# Substitutions in an antibody Fv against acyl carrier protein

The target was acyl carrier protein from Gammaproteobacteria.

Target sequence: MPDYQTCVDYILRVLESHNRGTRPLGEATDLVADIGLSSLQVMELIEKLEDHFDISIPLNILPDITTIGDLAARLRDLDG

Starting Fv, numbered sequentially along each chain: VH: QVQLQQSGADLVRPGASVKLSCTASGFNLIGNIIHWVKQRPEQGLEWIGRIDPDEGKTKYAPKFQDKATLTADTSSNTAYLQLSSLTSEDTAVYYCGRNAFLGSWGQGTTLTVSS VL: DIVMTQSQKLMSTSVGDRVSITCKASQIINIYLAWYQQKPGQSPKPLIYLASNRFTGVPDRFTGSGSGTDFTLTINNVQSDDLADYFCLQGLNRQLTFGAGTKLELK

The predicted pose of the binder on its target:
């Protein structure tokens, strides 16, 4: 069962391929505005997280998620 | 140039095993999920299963549970589909695809099982 | 298993027409639906993901709509290059099933 920091660390590792080396990634980083993920890429990230943590992420929480930290917090809350 | 390059066509005998490959270029398998799909003209498209290359974690469609084994080698950026105890029903084109919405497809591998 | 039904196996059309291809799920799949185009001897070409979003490079004359169980791919201003098989994919829980396809041909 993932805690908040474990979720943050894994999300950061998955997102490294989208970081062009121009800015550091952190829990305050905006998935769309800062990293530039498309809607497809956000859903691909969701799939990766669902498989890694063996969970299901409902679509209705996605509008509330802006940053890496937002996503990590919601992942932890789904587990607990 | 993001591509999934699959191994070439293969002709095998019934009862044998075969290992089909799917190599990613332009991206890392790590960070992605690879799905495998079987296509036959009269039976259409069938999902075989998926693999998460990070941990080798797999999920199979029930009908392929005893037929297929999915593996990945992250050092060669290659995913594999092994099919065992081949019969004529395994004659098909096999595709690998990137992530669940299959936004990238390999070119397909034609497998022919013939005595 | 979630069964995806494309009730129209073959549709005849003319260049310039508007065509609607349907796909129905046996249970609610929300918007976990994608559409693909396939020509003989080729791998499927992605068109639409999450019911209504076009993949990069797909012309805007291709539109997807629907949610729940009933989905539609609409092709406006059909061109000869659009003559192909079209099939849907559902991806709920990342366990995929496919429609049997609809062949679009010139009248």

All structures and binding effects below were computed predictions, not experimental measurements.

1. Computed against the starting design, heavy I30T was positive for binding. Isoleucine had made no steady contact from CDR-H1, whereas threonine packed against target Ser17 and hydrogen-bonded to it through its own backbone. Heavy Gly31 also gained a backbone bond to target His18, suggesting a better-seated loop. This candidate became the running best.

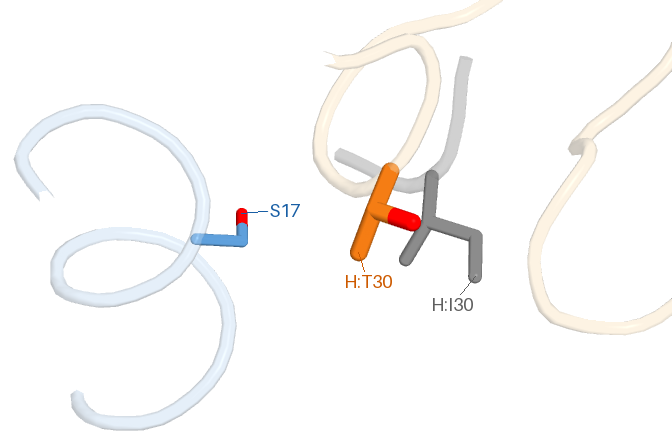
Heavy I30T beside target Ser17, with the old side chain gray, the new one orange and the target blue. Each close-up shows one of several predicted models, with close polar atoms joined by dashes; the text follows the consensus of the predictions, so the two can differ.

2. Per the model, heavy R50H + light R94G probably impaired recognition severely. The arginines, in CDR-H2 and CDR-L3, had formed salt bridges with target Asp51 and Glu50, respectively. Removing two positive charges from this acidic patch may have been responsible, but the candidate could not be placed reliably on the target and was dropped.

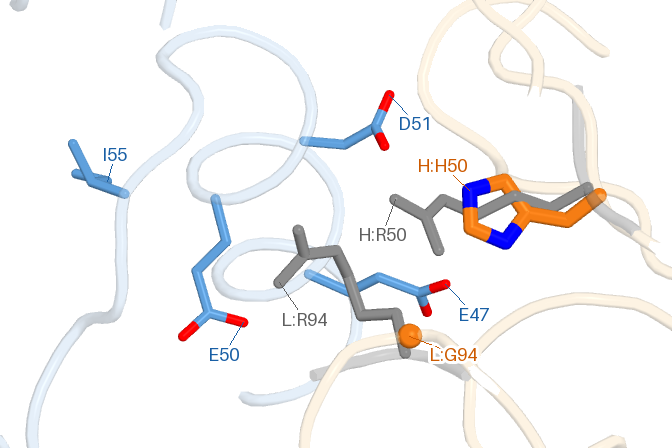
Heavy R50H + light R94G, superimposed on the earlier pose, near target Glu50 and Asp51.

3. Carrying heavy P53V + light Y49V, the binder was predicted to attach far less firmly. Light Tyr49, in the framework, had rested against target Ser39 and Leu40 and bonded to the latter's backbone; valine hardly reached Leu40. Heavy position 53 in CDR-H2 made little contact either way, but CDR-H1 lost its hold on target Ser17. Either substitution could have been responsible, and neither was kept.

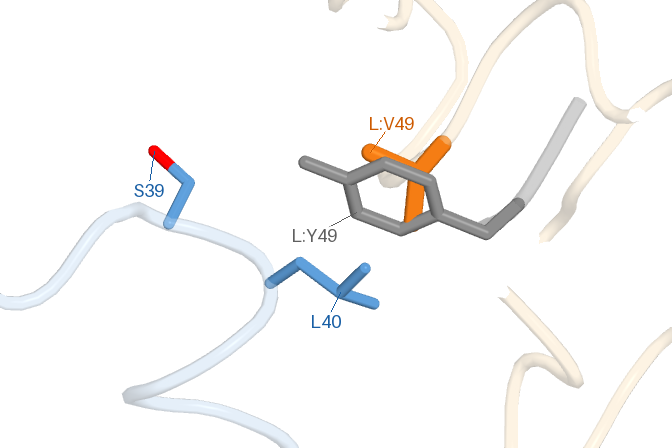
Light Y49V beside target Ser39 and Leu40.

4. Following light Y32E, the binder was expected to bind less tightly. This CDR-L1 position still packed against target Leu59 and added a bond to its backbone, but the heavy-chain contacts with target Ser17 disappeared. A carboxylate probably suited the nonpolar leucine less than an aromatic ring did. Tyrosine was retained.

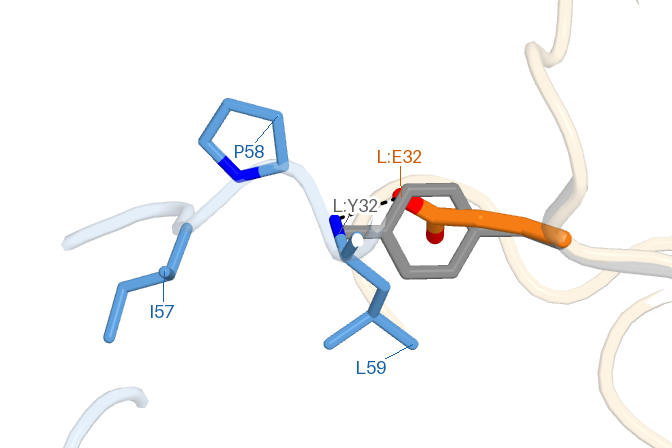
Light Y32E near target Ile57, Pro58 and Leu59, with the old binder superimposed on the new pose.

5. Computed against the running best, heavy A100R + G103S was positive for binding. In CDR-H3, heavy Arg100 kept the backbone bond to target Glu47, packed against it and formed a salt bridge with target Glu50. Heavy Ser103 hydrogen-bonded to target Glu44, where glycine had made no lasting contact. Both plausibly complemented the acidic helix, and they were carried forward together.

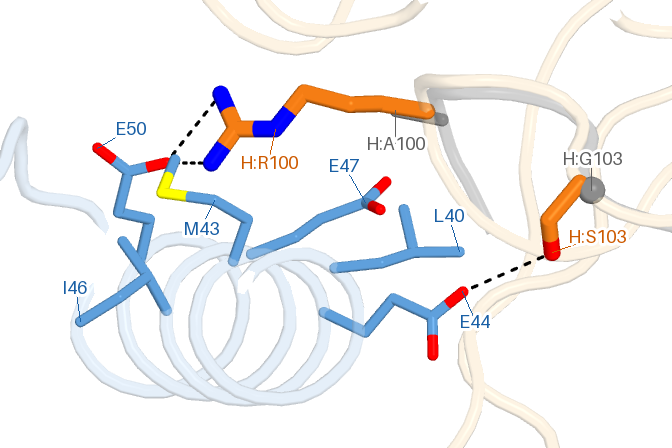
Heavy A100R + G103S beside target Glu44, Glu47 and Glu50.

6. Per the model, light Y32E probably impaired recognition in the new background too. Tyrosine had contacted target Met43 and Leu59, whereas glutamate reached only Leu59. The repeated result supported a preference for the ring at this hydrophobic patch, and tyrosine stayed.

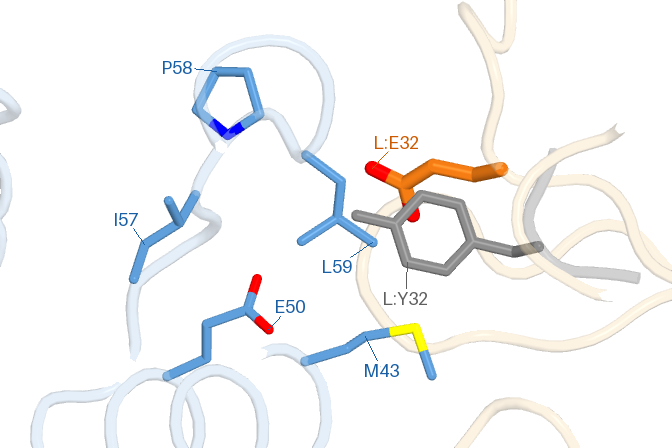
Light Y32E beside target Met43 and Leu59.

7. Carrying heavy F101P + heavy S103L + light F55Y, the binder was predicted to attach far less firmly. Both phenylalanines, in CDR-H3 and CDR-L2, had lain against target Leu40, and neither replacement held a contact. Heavy Leu103 reached that leucine but gave up serine's bond to target Glu44. Lost aromatic packing was a plausible cause, although no substitution was isolated. All were discarded.

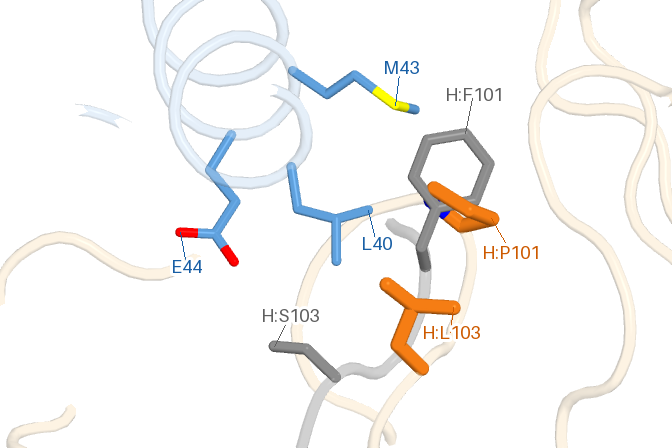
Heavy F101P + S103L near target Leu40, Met43 and Glu44.

8. Following heavy G31Y + D54E + N99H, the binder was expected to bind about as tightly as the running best. Heavy Tyr31 traded a backbone bond to target His18 for packing against target Arg13, Val14, Ser17 and Lys48. Heavy Glu54 kept the salt bridge to target Lys48 and added Arg13 and Tyr10 as partners, while heavy His99 moved a hydrogen bond from target Glu44 to Glu47. The broader contacts brought no predicted gain, and the candidate was set aside.

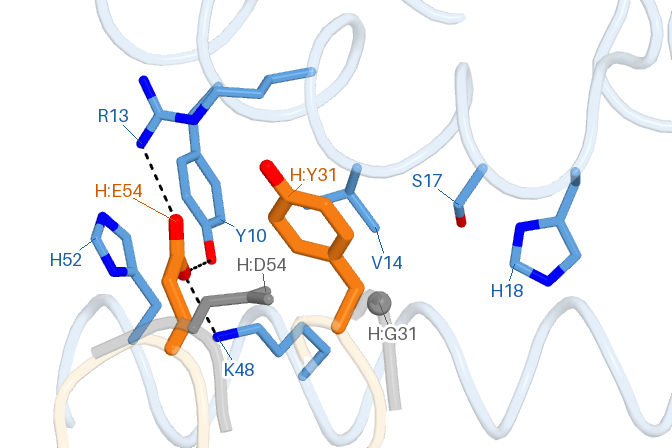
Heavy G31Y + D54E near target Tyr10, Arg13, Ser17 and Lys48.

9. Computed against the running best, heavy T30I + heavy S103G + light R94G was negative for binding. The glycines removed, respectively, a hydrogen bond to target Glu44 and salt bridges to target Glu50 and Asp51, while heavy Ile30 still reached target Ser17 through its backbone. Reduced pairing with the acidic helix may have explained the decline. The running best stood.

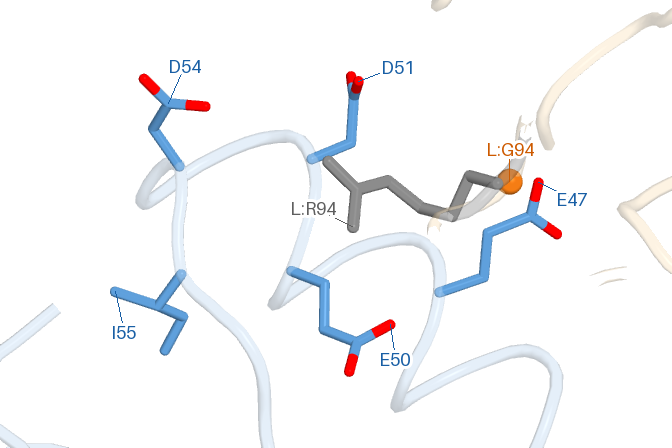
Light R94G near target Glu47, Glu50 and Asp51.

10. Per the model, heavy G31D + heavy N32V + light I31T probably enhanced recognition. In CDR-H1, aspartate replaced glycine's backbone bond to target His18 with packing and hydrogen-bonded to target Ser17. Valine packed against target Glu44, whereas asparagine had only grazed the target. Light Thr31 largely withdrew from target Leu59. Elsewhere, heavy Arg98 gained a salt bridge to target Glu44 as heavy Ser103 lost its bond there, and heavy Asp54 switched from target Lys48 to Arg13. No single substitution could be credited, and all three entered the running best.

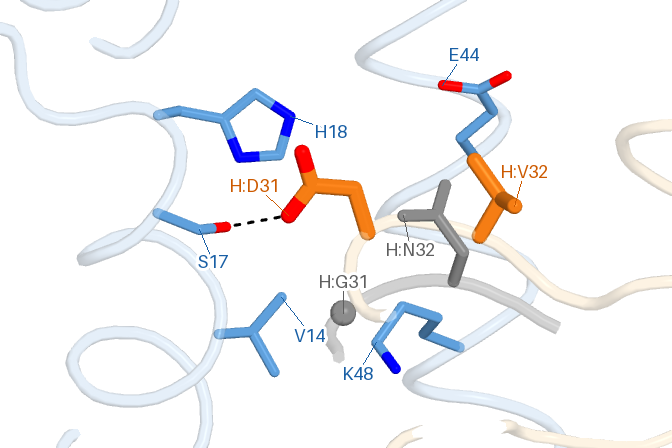
Heavy G31D + N32V near target Ser17, His18 and Glu44.

11. Carrying heavy T30I, the binder was predicted to attach with about equal firmness. Both residues bonded to target Lys48 through their backbone, suggesting that this side chain mattered less in the altered loop. Threonine was kept.

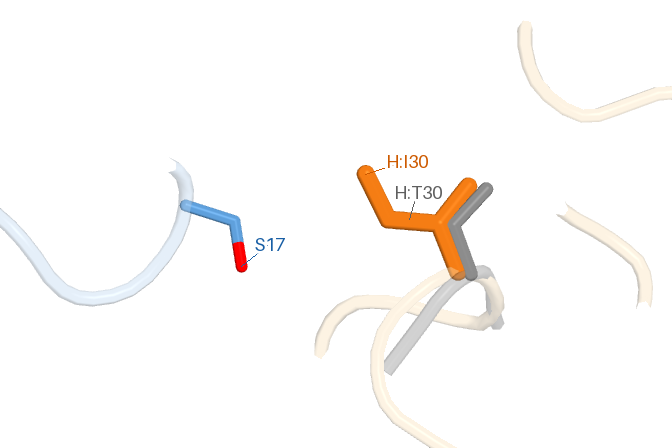
Heavy T30I near target Ser17.

12. Following heavy V32N + R100A, the binder was expected to bind less tightly. Alanine kept the backbone bond to target Glu47 but lost the packing there and the salt bridge to target Glu50. Asparagine exchanged packing against target Glu44 for a backbone bond to target Lys48, and heavy Arg98 lost its salt bridge. The missing charge pairs probably outweighed the contacts regained elsewhere, and neither reversion was kept.

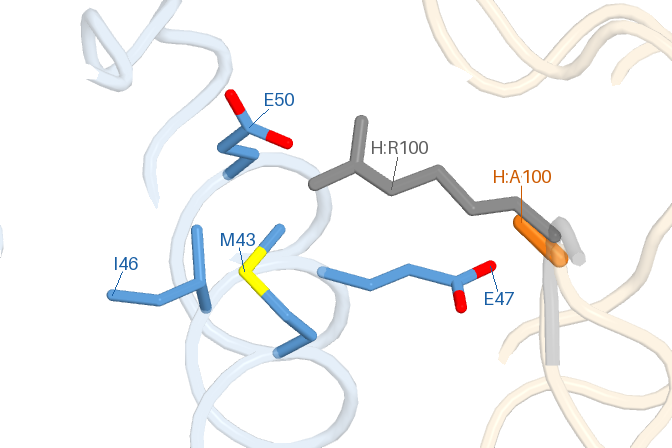
Heavy R100A beside target Glu47 and Glu50.

13. Computed against the running best, heavy D54L + heavy R100Y + light R94Q was strongly negative for binding. Leucine replaced a salt bridge to target Arg13 with packing, and tyrosine lay against target Met43 and Glu47 without pairing with Glu50. Glutamine only brushed target Glu50 and Asp51. Packing apparently could not offset lost salt bridges at three positions, and the candidate was dropped.

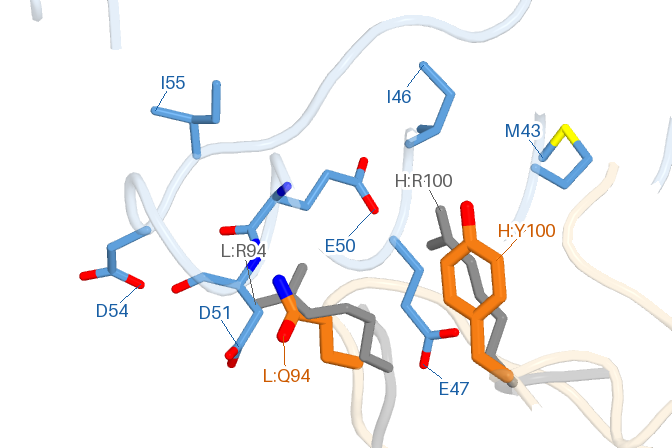
Heavy R100Y + light R94Q near target Met43, Glu47, Glu50 and Asp51.

14. Per the model, heavy D52K probably impaired recognition. This CDR-H2 aspartate had paired with target Lys48 despite lying near the like-charged target Asp51. Lysine hydrogen-bonded to target Tyr10 and packed against target Lys48, Asp51 and His52, but the salt bridge vanished, as did that between heavy Asp54 and target Arg13. Those pairs seemed to matter more, and aspartate stayed.

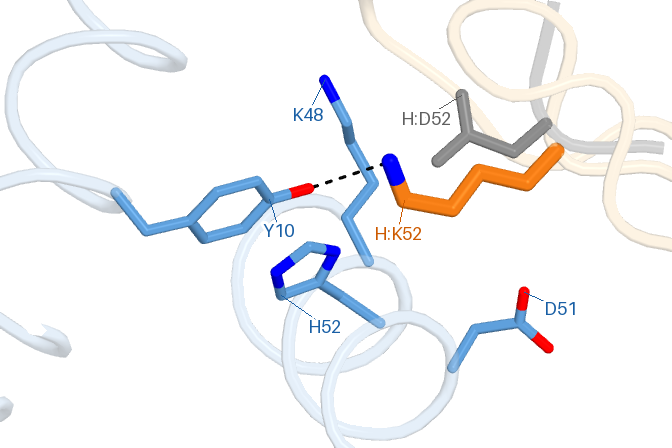
Heavy D52K among target Tyr10, Lys48, Asp51 and His52.

15. Carrying heavy K57N + light R94Q, the binder was predicted to attach about as firmly as the running best. Asparagine in CDR-H2 lost lysine's bond to the backbone of target Asp51. Glutamine lost arginine's salt bridges but bonded to the backbone of target Glu47, while light Asn93 gained a bond to target Ser56. These bonds may have compensated. The pair was not adopted.

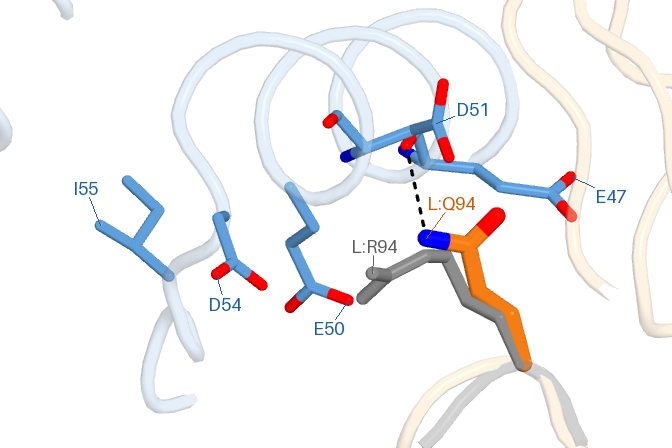
Light R94Q near target Glu47, Glu50 and Asp51.

16. Following light F55E, the binder was expected to bind about as tightly as before. Phenylalanine had packed against target Leu40, which glutamate scarcely touched, suggesting that this contact was dispensable on its own. The running best was unchanged.

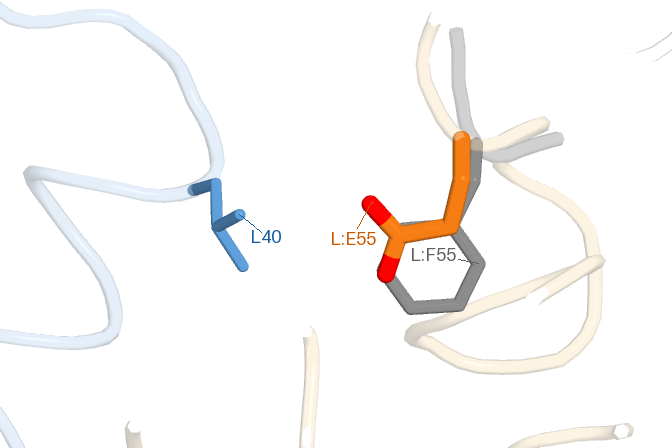
Light F55E beside target Leu40.

17. Computed against the running best, light Y49F was roughly flat for binding. Either ring packed against target Leu40, so the hydroxyl appeared unnecessary in this background. Tyrosine remained.

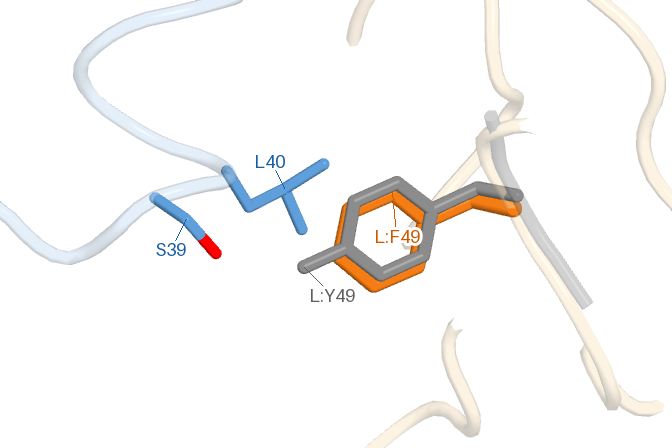
Light Y49F beside target Ser39 and Leu40.

18. Per the model, heavy I33M + light Y49F + light R94S probably left recognition intact. Methionine in CDR-H1 reproduced isoleucine's packing against target Glu47, Lys48 and Asp51, and phenylalanine still met target Leu40. Serine lost the salt bridges to target Glu50 and Asp51 but hydrogen-bonded to Glu47, again suggesting that a polar contact could stand in. None was carried forward.

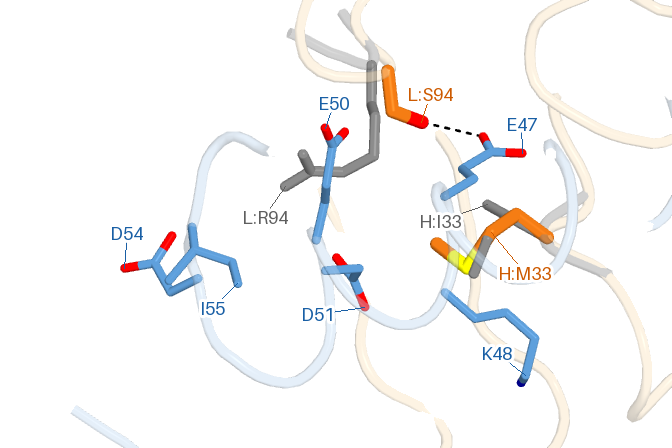
Heavy I33M + light R94S near target Glu47, Lys48, Glu50 and Asp51.

Candidate 10 was the best design overall and was predicted to bind far better than the start. It carried heavy I30T + G31D + N32V + A100R + G103S and light I31T.

Final sequence: VH: QVQLQQSGADLVRPGASVKLSCTASGFNLTDVIIHWVKQRPEQGLEWIGRIDPDEGKTKYAPKFQDKATLTADTSSNTAYLQLSSLTSEDTAVYYCGRNRFLSSWGQGTTLTVSS VL: DIVMTQSQKLMSTSVGDRVSITCKASQIINTYLAWYQQKPGQSPKPLIYLASNRFTGVPDRFTGSGSGTDFTLTINNVQSDDLADYFCLQGLNRQLTFGAGTKLELK

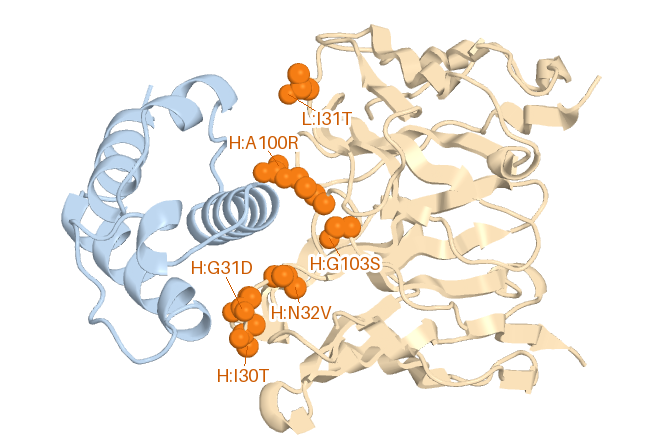
The final complex, with the target pale blue, the binder pale orange and the changed side chains as orange spheres.

The predictions favored a binder that matched the target's charges. Heavy Arg50, Arg98 and Arg100 paired with target Asp51, Glu44 and Glu50, supported by hydrogen bonds from heavy His35 and Asn99, while heavy Asp52 and Asp54 met target Lys48 and Arg13. In CDR-H1, the favored combination placed heavy Asp31 at target Ser17 and His18, followed by nonpolar residues at heavy positions 32 and 33. The hydrophobic target residues Leu40, Met43 and Leu59 were best served by aromatic rings at light positions 32 and 49 and heavy position 101. Many of these preferences were inferred from combined substitutions.

Heavy position 30 and light position 55 tolerated the changes tried in the final background, and light position 94 accepted glutamine or serine in candidates where it bonded to target Glu47. The predictions disfavored glutamate at light position 32 and lysine at heavy position 52. They also disfavored combinations that removed salt bridges at several positions, put glycine at light position 94, or took the ring from light position 49 or heavy position 101.